Biochemist: The target is a PDZ domain of human Multiple PDZ domain protein: VAHVSKFSENSGLGISLEATVGHHFIRSVLPEGPVGHSGKLFSGDELLEVNGITLLGENHQDVVNILKELPIEVTMVCCRRT

The starting design is an 84-residue minibinder: SAALRRLEAFRDEVRRRLGLTEPVPALDRAFDFLRRETRRGARRGARVRFRFRIDPRRRVRLEADFYPPGRPPFSADAVARLPQ

The two are predicted to dock like this:
């Protein structure tokens, strides 16, 4: 679980996100962005939930819209592949 | 590639709209991040949409959406703090 504070209400998280068969993966993290500052999320991690909202099965557009509307304080649940 | 040319035009527009006459390293790094993602989109033949917003705390939010034909879309965003 990663607790991420955005820089402002309208700030992005500083990640690249891609959907694959209903799963949502972080492809890249901007080191200076909110997620990069957390130091807990990395390329290849699967994003499972944000602020209690389950992402599995949601289409990419809906996930992007969910992420754009998140408040300043964001809790992200991810799964790391080994 | 058309997507990379659009990114560079977008960079020029952002700088013009913000009145930036000097390099801004954080903004340059944010555009480097987007450039990497845009190269990925270009390899997939993706249409691209770029937008930016200015945060009241002098932060610039850059957004990119990529729509590769026959493949799932992907998105990236970046943020940079502007100097004084």
């Amino acid at each position: 679980v990663a607790h991420v504070s955005k820089f402002s209400e309208n700030s992005g998280l500083g990640i690249s996100l891609e959907a694959t068969v209903g799963h949502h993966f972080i492809r890249s993290v901007l080191p200076e962005g909110p997620v990069g500052h957390s130091g807990k999320l990395f390329s290849g991690d699967e994003l499972l939930e944000v602020n209690g909202i389950t992402l599995l099965g949601e289409n990419h557009q809906d996930v992007v819209n969910i992420l754009k509307e998140l408040p300043i304080e964001v809790t992200m649940v991810c799964c790391r592949r080994t | 590639s058309a997507a990379l040319r659009r990114l560079e035009a977008f960079r020029d527009e952002v700088r013009r709209r913000l009145g930036l006459t000097e390099p801004v390293p954080a903004l340059d790094r944010a555009f480097d991040f987007l450039r990497r993602e845009t190269r990925r989109g270009a390899r997939r033949g993706a249409r691209v949409r770029f937008r930016f917003r200015i945060d009241p705390r002098r932060r610039v939010r850059l957004e990119a959406d990529f729509y590769p034909p026959g493949r799932p879309p992907f998105s990236a965003d970046a943020v940079a703090r502007l100097p004084q």

How does it sit on the target?

Structural biologist: The predictions give it no settled position. All the structures and binding outcomes here are computed, not measured. Each step mutates the binder's parent sequence, meaning the best design so far.

Biochemist: What does Ser75→Ile do, in the binder's third strand?

Structural biologist: Ser75 has no assignable contacts yet. The mutation is expected to hurt. The binder remains unplaced, so there is no structural explanation.

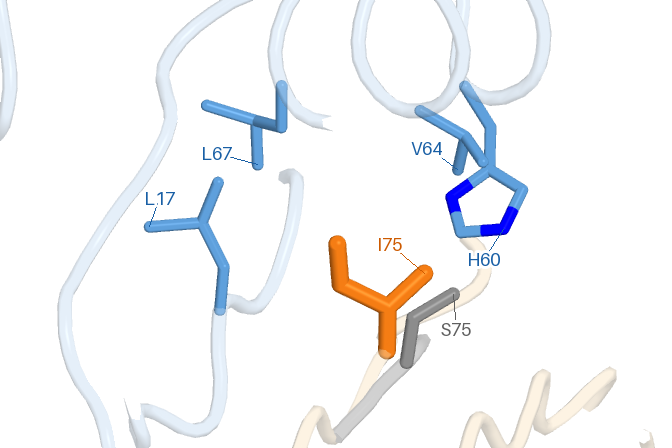
Ser75→Ile, with the old side chain gray, the new one orange, and target Leu17, His60, Val64 and Leu67 blue. Dashes in these pictures mark polar contacts in a single prediction; the text goes by what most predictions agree on, which may be fewer bonds.

Biochemist: And Phe33→Ser, in the second helix?

Structural biologist: Phe33's partners are also unknown at this point. Serine is expected to hurt, and no reliable pose emerges. Losing a large hydrophobic side chain may be the cost.

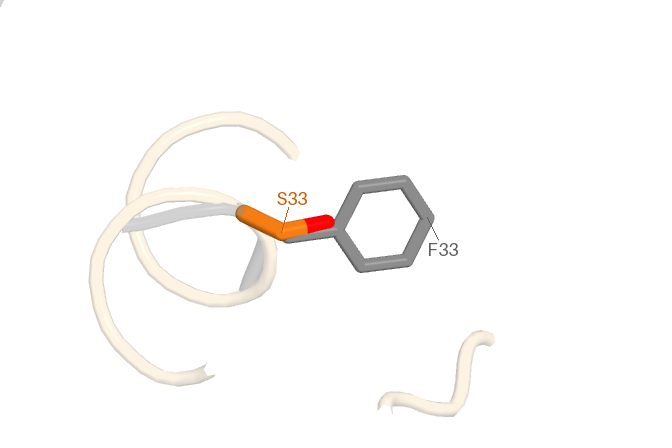
Phe33→Ser, with the old binder overlaid on the new pose and no target residue near enough to draw.

Biochemist: What about Val79→Trp, in the third strand?

Structural biologist: Val79 can't be located against the target either. This step is expected to hurt, and the variant offers no dependable contacts to say why.

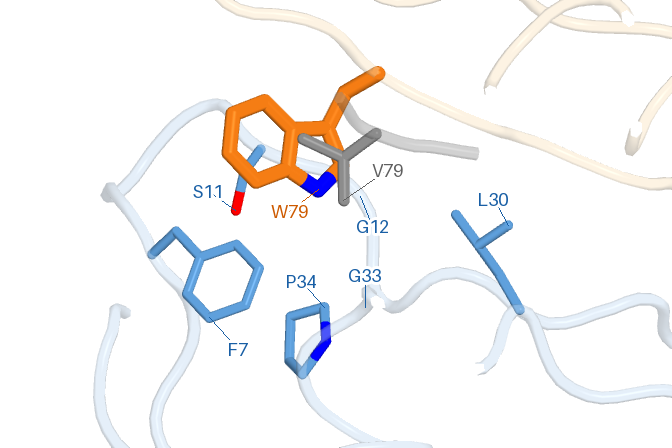
Val79→Trp near target Phe7, Ser11, Leu30 and Pro34.

Biochemist: Suppose Pro68→Arg, in a loop, comes with Phe74→Val, in the third strand?

Structural biologist: Neither old residue has defined partners. Together the mutations are expected to help slightly, and both enter the parent sequence. The binder now settles into place: Arg68 forms a salt bridge with target Glu18, though close to the target's positive Arg27, and Val74 rests against both. Charge pairing and a better fit may each contribute, but their effects can't be separated.

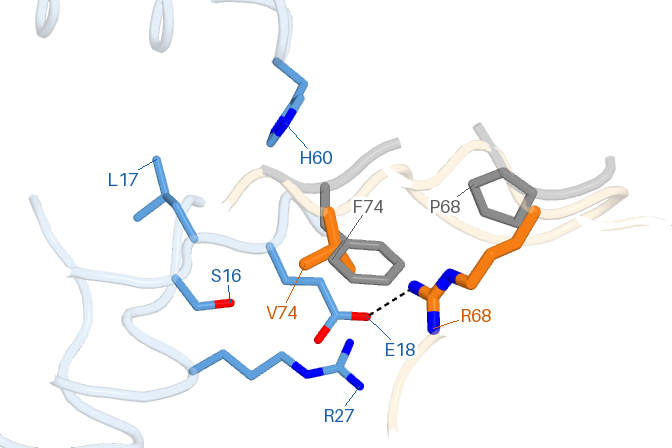
Pro68→Arg and Phe74→Val near target Ser16, Leu17, Glu18, Arg27 and His60.

Biochemist: How does Asp77→Leu fare?

Structural biologist: Asp77, in the third strand, touches target Gly12, hydrogen-bonds to the backbone of Gly14 and Ile15, and pairs its own backbone with Ile15. Leucine is expected to hurt. The pose becomes uncertain, perhaps because leucine fits poorly beside that glycine-rich loop.

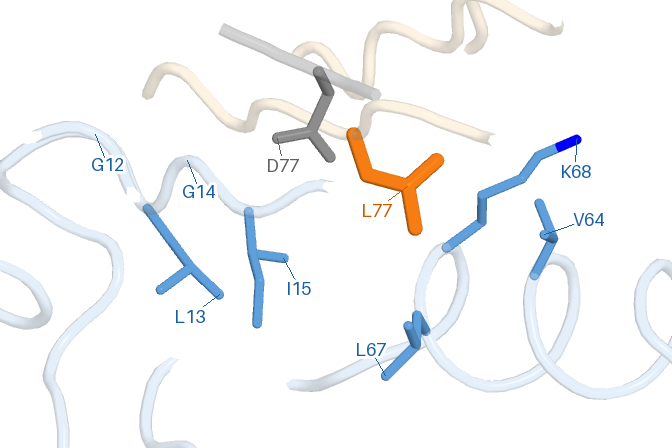
Asp77→Leu near target Gly12, Leu13, Gly14 and Ile15.

Biochemist: And Phe33→Tyr?

Structural biologist: In the parent sequence, Phe33 nestles against target Ile15, Ser28, Val29 and Leu30. Adding the hydroxyl is expected to hurt. The binder loses its defined placement; this largely nonpolar patch may have no room for a polar tip.

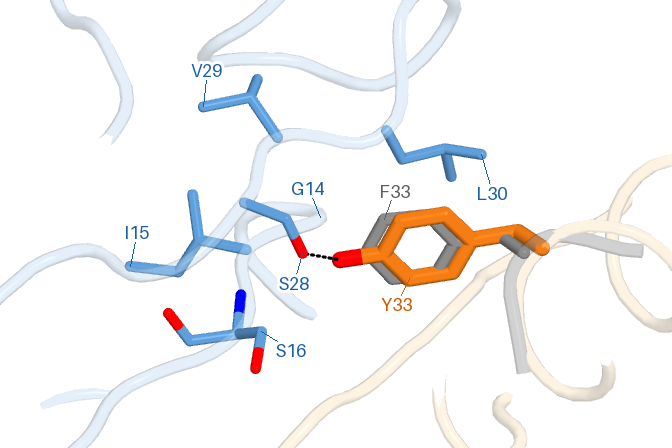
Phe33→Tyr near target Ile15, Ser28, Val29 and Leu30.

Biochemist: What happens with Ser75→Tyr?

Structural biologist: Ser75 pairs its backbone with target Leu17, and both touches and hydrogen-bonds to His60. Tyrosine is expected to help, and it is carried forward. It keeps the backbone pairing and trades His60 for Val64 on the target's helix. Since isoleucine fares worse, albeit in an earlier parent sequence, shape may matter more than hydrophobicity alone.

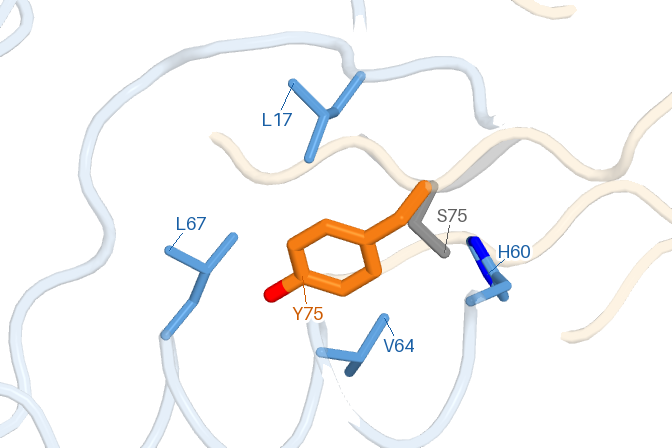
Ser75→Tyr near target Leu17, His60, Val64 and Leu67.

Biochemist: What about Arg59→Ile, in the second strand?

Structural biologist: Arg59 lies against target Phe7. This mutation is expected to help and joins the parent sequence. Ile59 meets the same ring, and a compact hydrocarbon plausibly suits it better than a flexible, charged chain.

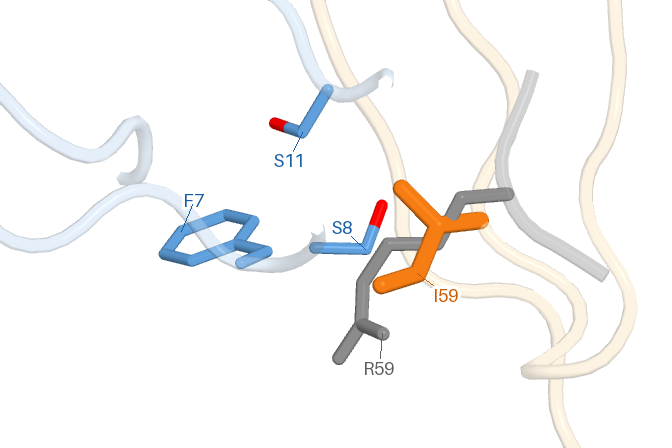
Arg59→Ile near target Phe7, Ser8 and Ser11.

Biochemist: And Arg40→Glu, Tyr75→Ser and Asp77→Val together?

Structural biologist: Arg40, in the second helix, hydrogen-bonds to target Ser28 and presses against the similarly charged Arg27. Tyr75 here touches target Val64 and Lys68, while Asp77 touches Gly12 and pairs with the backbone of Gly14 and Ile15. The combination is expected to help, so all three are kept.

Glu40 still touches target Arg27, Ser75 regains its bond to His60, and Val77 retains the backbone pairing. Elsewhere, binder Arg44 gains a salt bridge to target Glu18 while nearing Arg27, and binder Pro72 shifts from Glu18 to Ala19. Binder Arg61 leaves target Gly12, and binder Pro73 loses its backbone bond to Ala19. Relieving repulsion at position 40 is a plausible reason, but no single mutation can take the credit.

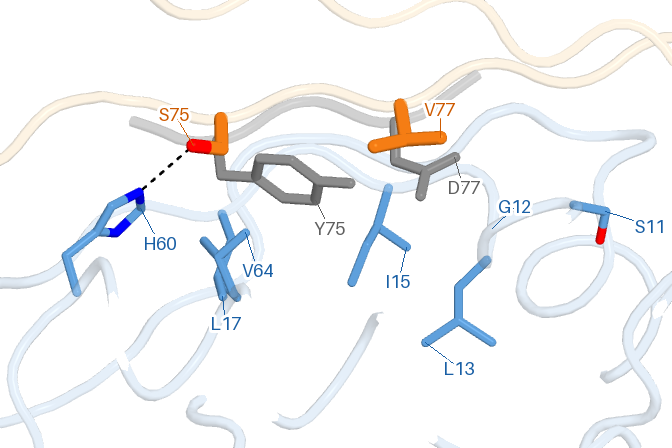
Tyr75→Ser and Asp77→Val near target Gly12, Ile15, Leu17, His60 and Val64.

Biochemist: How about Glu40→His with Arg81→Leu?

Structural biologist: Glu40 sits against target Arg27, and Arg81, in the third strand, only grazes Phe7. The pair is expected to hurt. His40 touches and hydrogen-bonds to Arg27, while Leu81 finds no lasting partner. Among other shifts, binder Arg68 loses its salt bridge to target Glu18, and binder Glu63 gains one to Lys68. Removing a negative charge beside Arg27 may matter, though either mutation could be responsible.

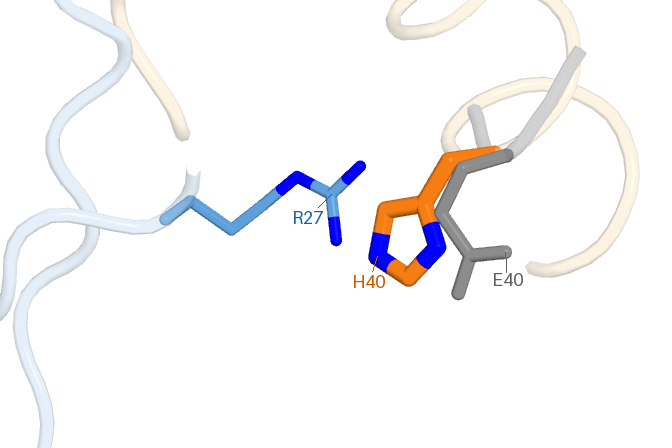
Glu40→His beside target Arg27.

Biochemist: What does Leu18→Ala do, in the first helix?

Structural biologist: Leu18 makes no consistent contact with the target. Alanine is expected to help slightly and is retained. It stays off the interface too, although binder Val79 shifts from target Gly12 to Pro34. The contacts don't really explain the gain.

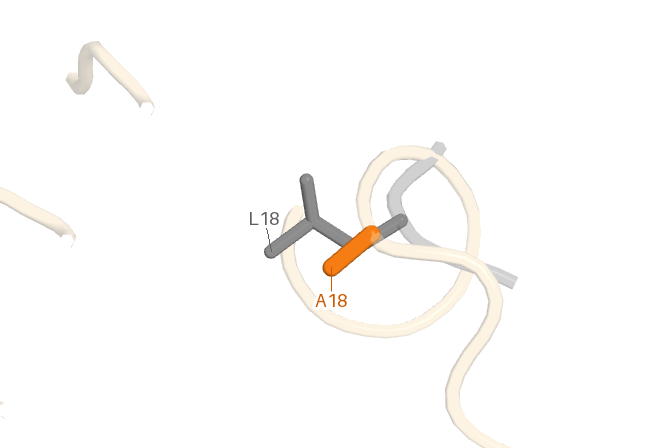
Leu18→Ala, with no target residue near enough to draw.

Biochemist: And Val79→Tyr?

Structural biologist: Val79 now tucks among target Phe7, Ser11 and Pro34. Tyrosine is expected to hurt badly, leaving no trustworthy pose. Taken with the tryptophan result, this suggests the site is too tight for a large ring.

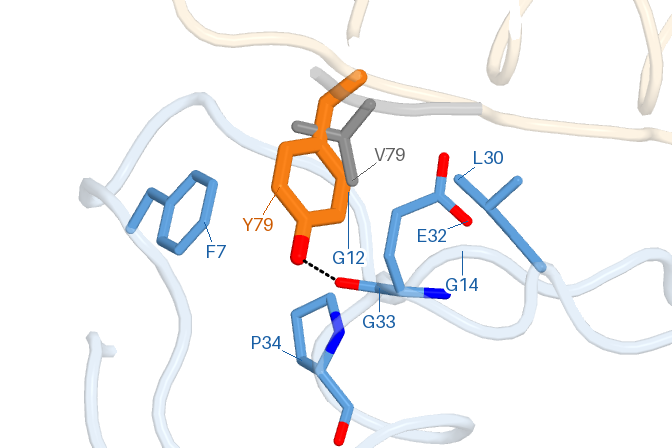
Val79→Tyr near target Phe7, Gly12, Leu30 and Pro34.

Biochemist: What about its neighbor, Ala78→Trp?

Structural biologist: Ala78 just brushes target Ser11 and Leu30. Tryptophan is expected to hurt greatly. The binder can no longer be placed reliably, possibly because the bulk keeps its strand from lying against the target.

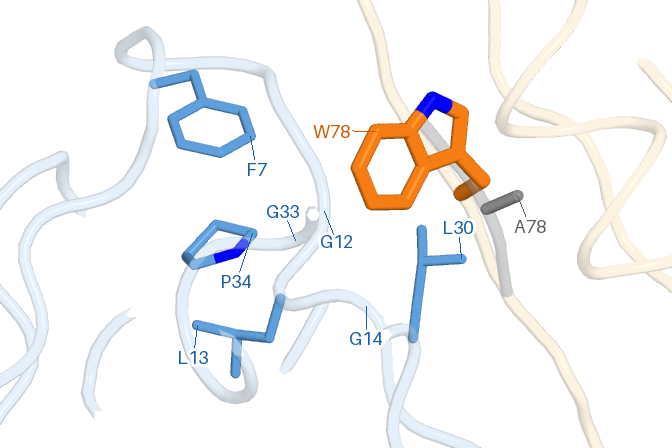
Ala78→Trp, with the old binder overlaid on the new pose, near target Phe7, Gly12, Leu30 and Pro34.

Biochemist: And Ser75→Tyr combined with Val79→Pro and Arg81→Pro?

Structural biologist: Ser75 bonds to target Leu17 and His60, Val79 touches Phe7, Ser11 and Pro34, and Arg81 now rests on Phe7. This step is expected to make little difference, so the parent sequence stands. Tyr75 again swaps His60 for Val64, and both prolines keep their predecessors' partners. Binder Glu63 gains a salt bridge to target Lys68 and binder Val77 reaches Gly12, while binder Pro72 leaves His60. The mutations may be individually neutral or may cancel out.

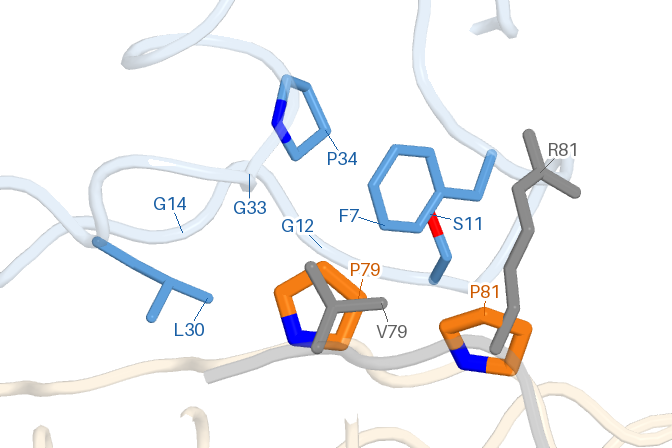
Val79→Pro and Arg81→Pro near target Phe7, Ser11, Gly12 and Pro34.

Biochemist: Which design comes out best overall?

Structural biologist: The one carrying Leu18→Ala, Arg40→Glu, Arg59→Ile, Pro68→Arg, Phe74→Val and Asp77→Val. It has a confidently modelled interface and is predicted to bind far better than the start: SAALRRLEAFRDEVRRRAGLTEPVPALDRAFDFLRRETREGARRGARVRFRFRIDPRRIVRLEADFYRPGRPPVSAVAVARLPQ

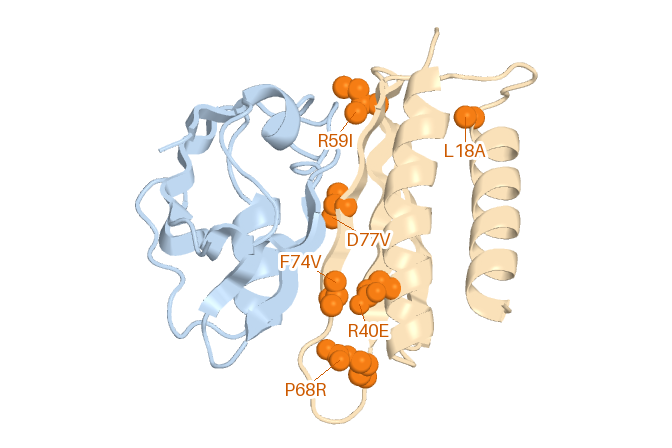
The final complex, with the target pale blue, the binder pale orange, and side chains that differ from the start as orange spheres.

Biochemist: So what does this target want from a binder?

Structural biologist: The predictions favor a strand whose backbone pairs with target Leu17 and Ile15 through binder positions 75 and 77. Position 75 takes serine, facing target His60, or tyrosine, reaching Val64. Valine is accommodated at 77, though its own contribution is unresolved. Nonpolar contacts flank this pairing: binder Phe33 on the target patch around Ile15 and Leu30, and compact Ile59 and Val79 against target Phe7.

The favored design also complements the target's charges, with binder Arg44 and Arg68 pairing with Glu18, binder Arg29 with Glu32, and binder Glu37 with Arg27. The predictions argue against serine or tyrosine at 33, isoleucine at 75, leucine at 77 and, most strongly, large aromatic side chains at 78 and 79.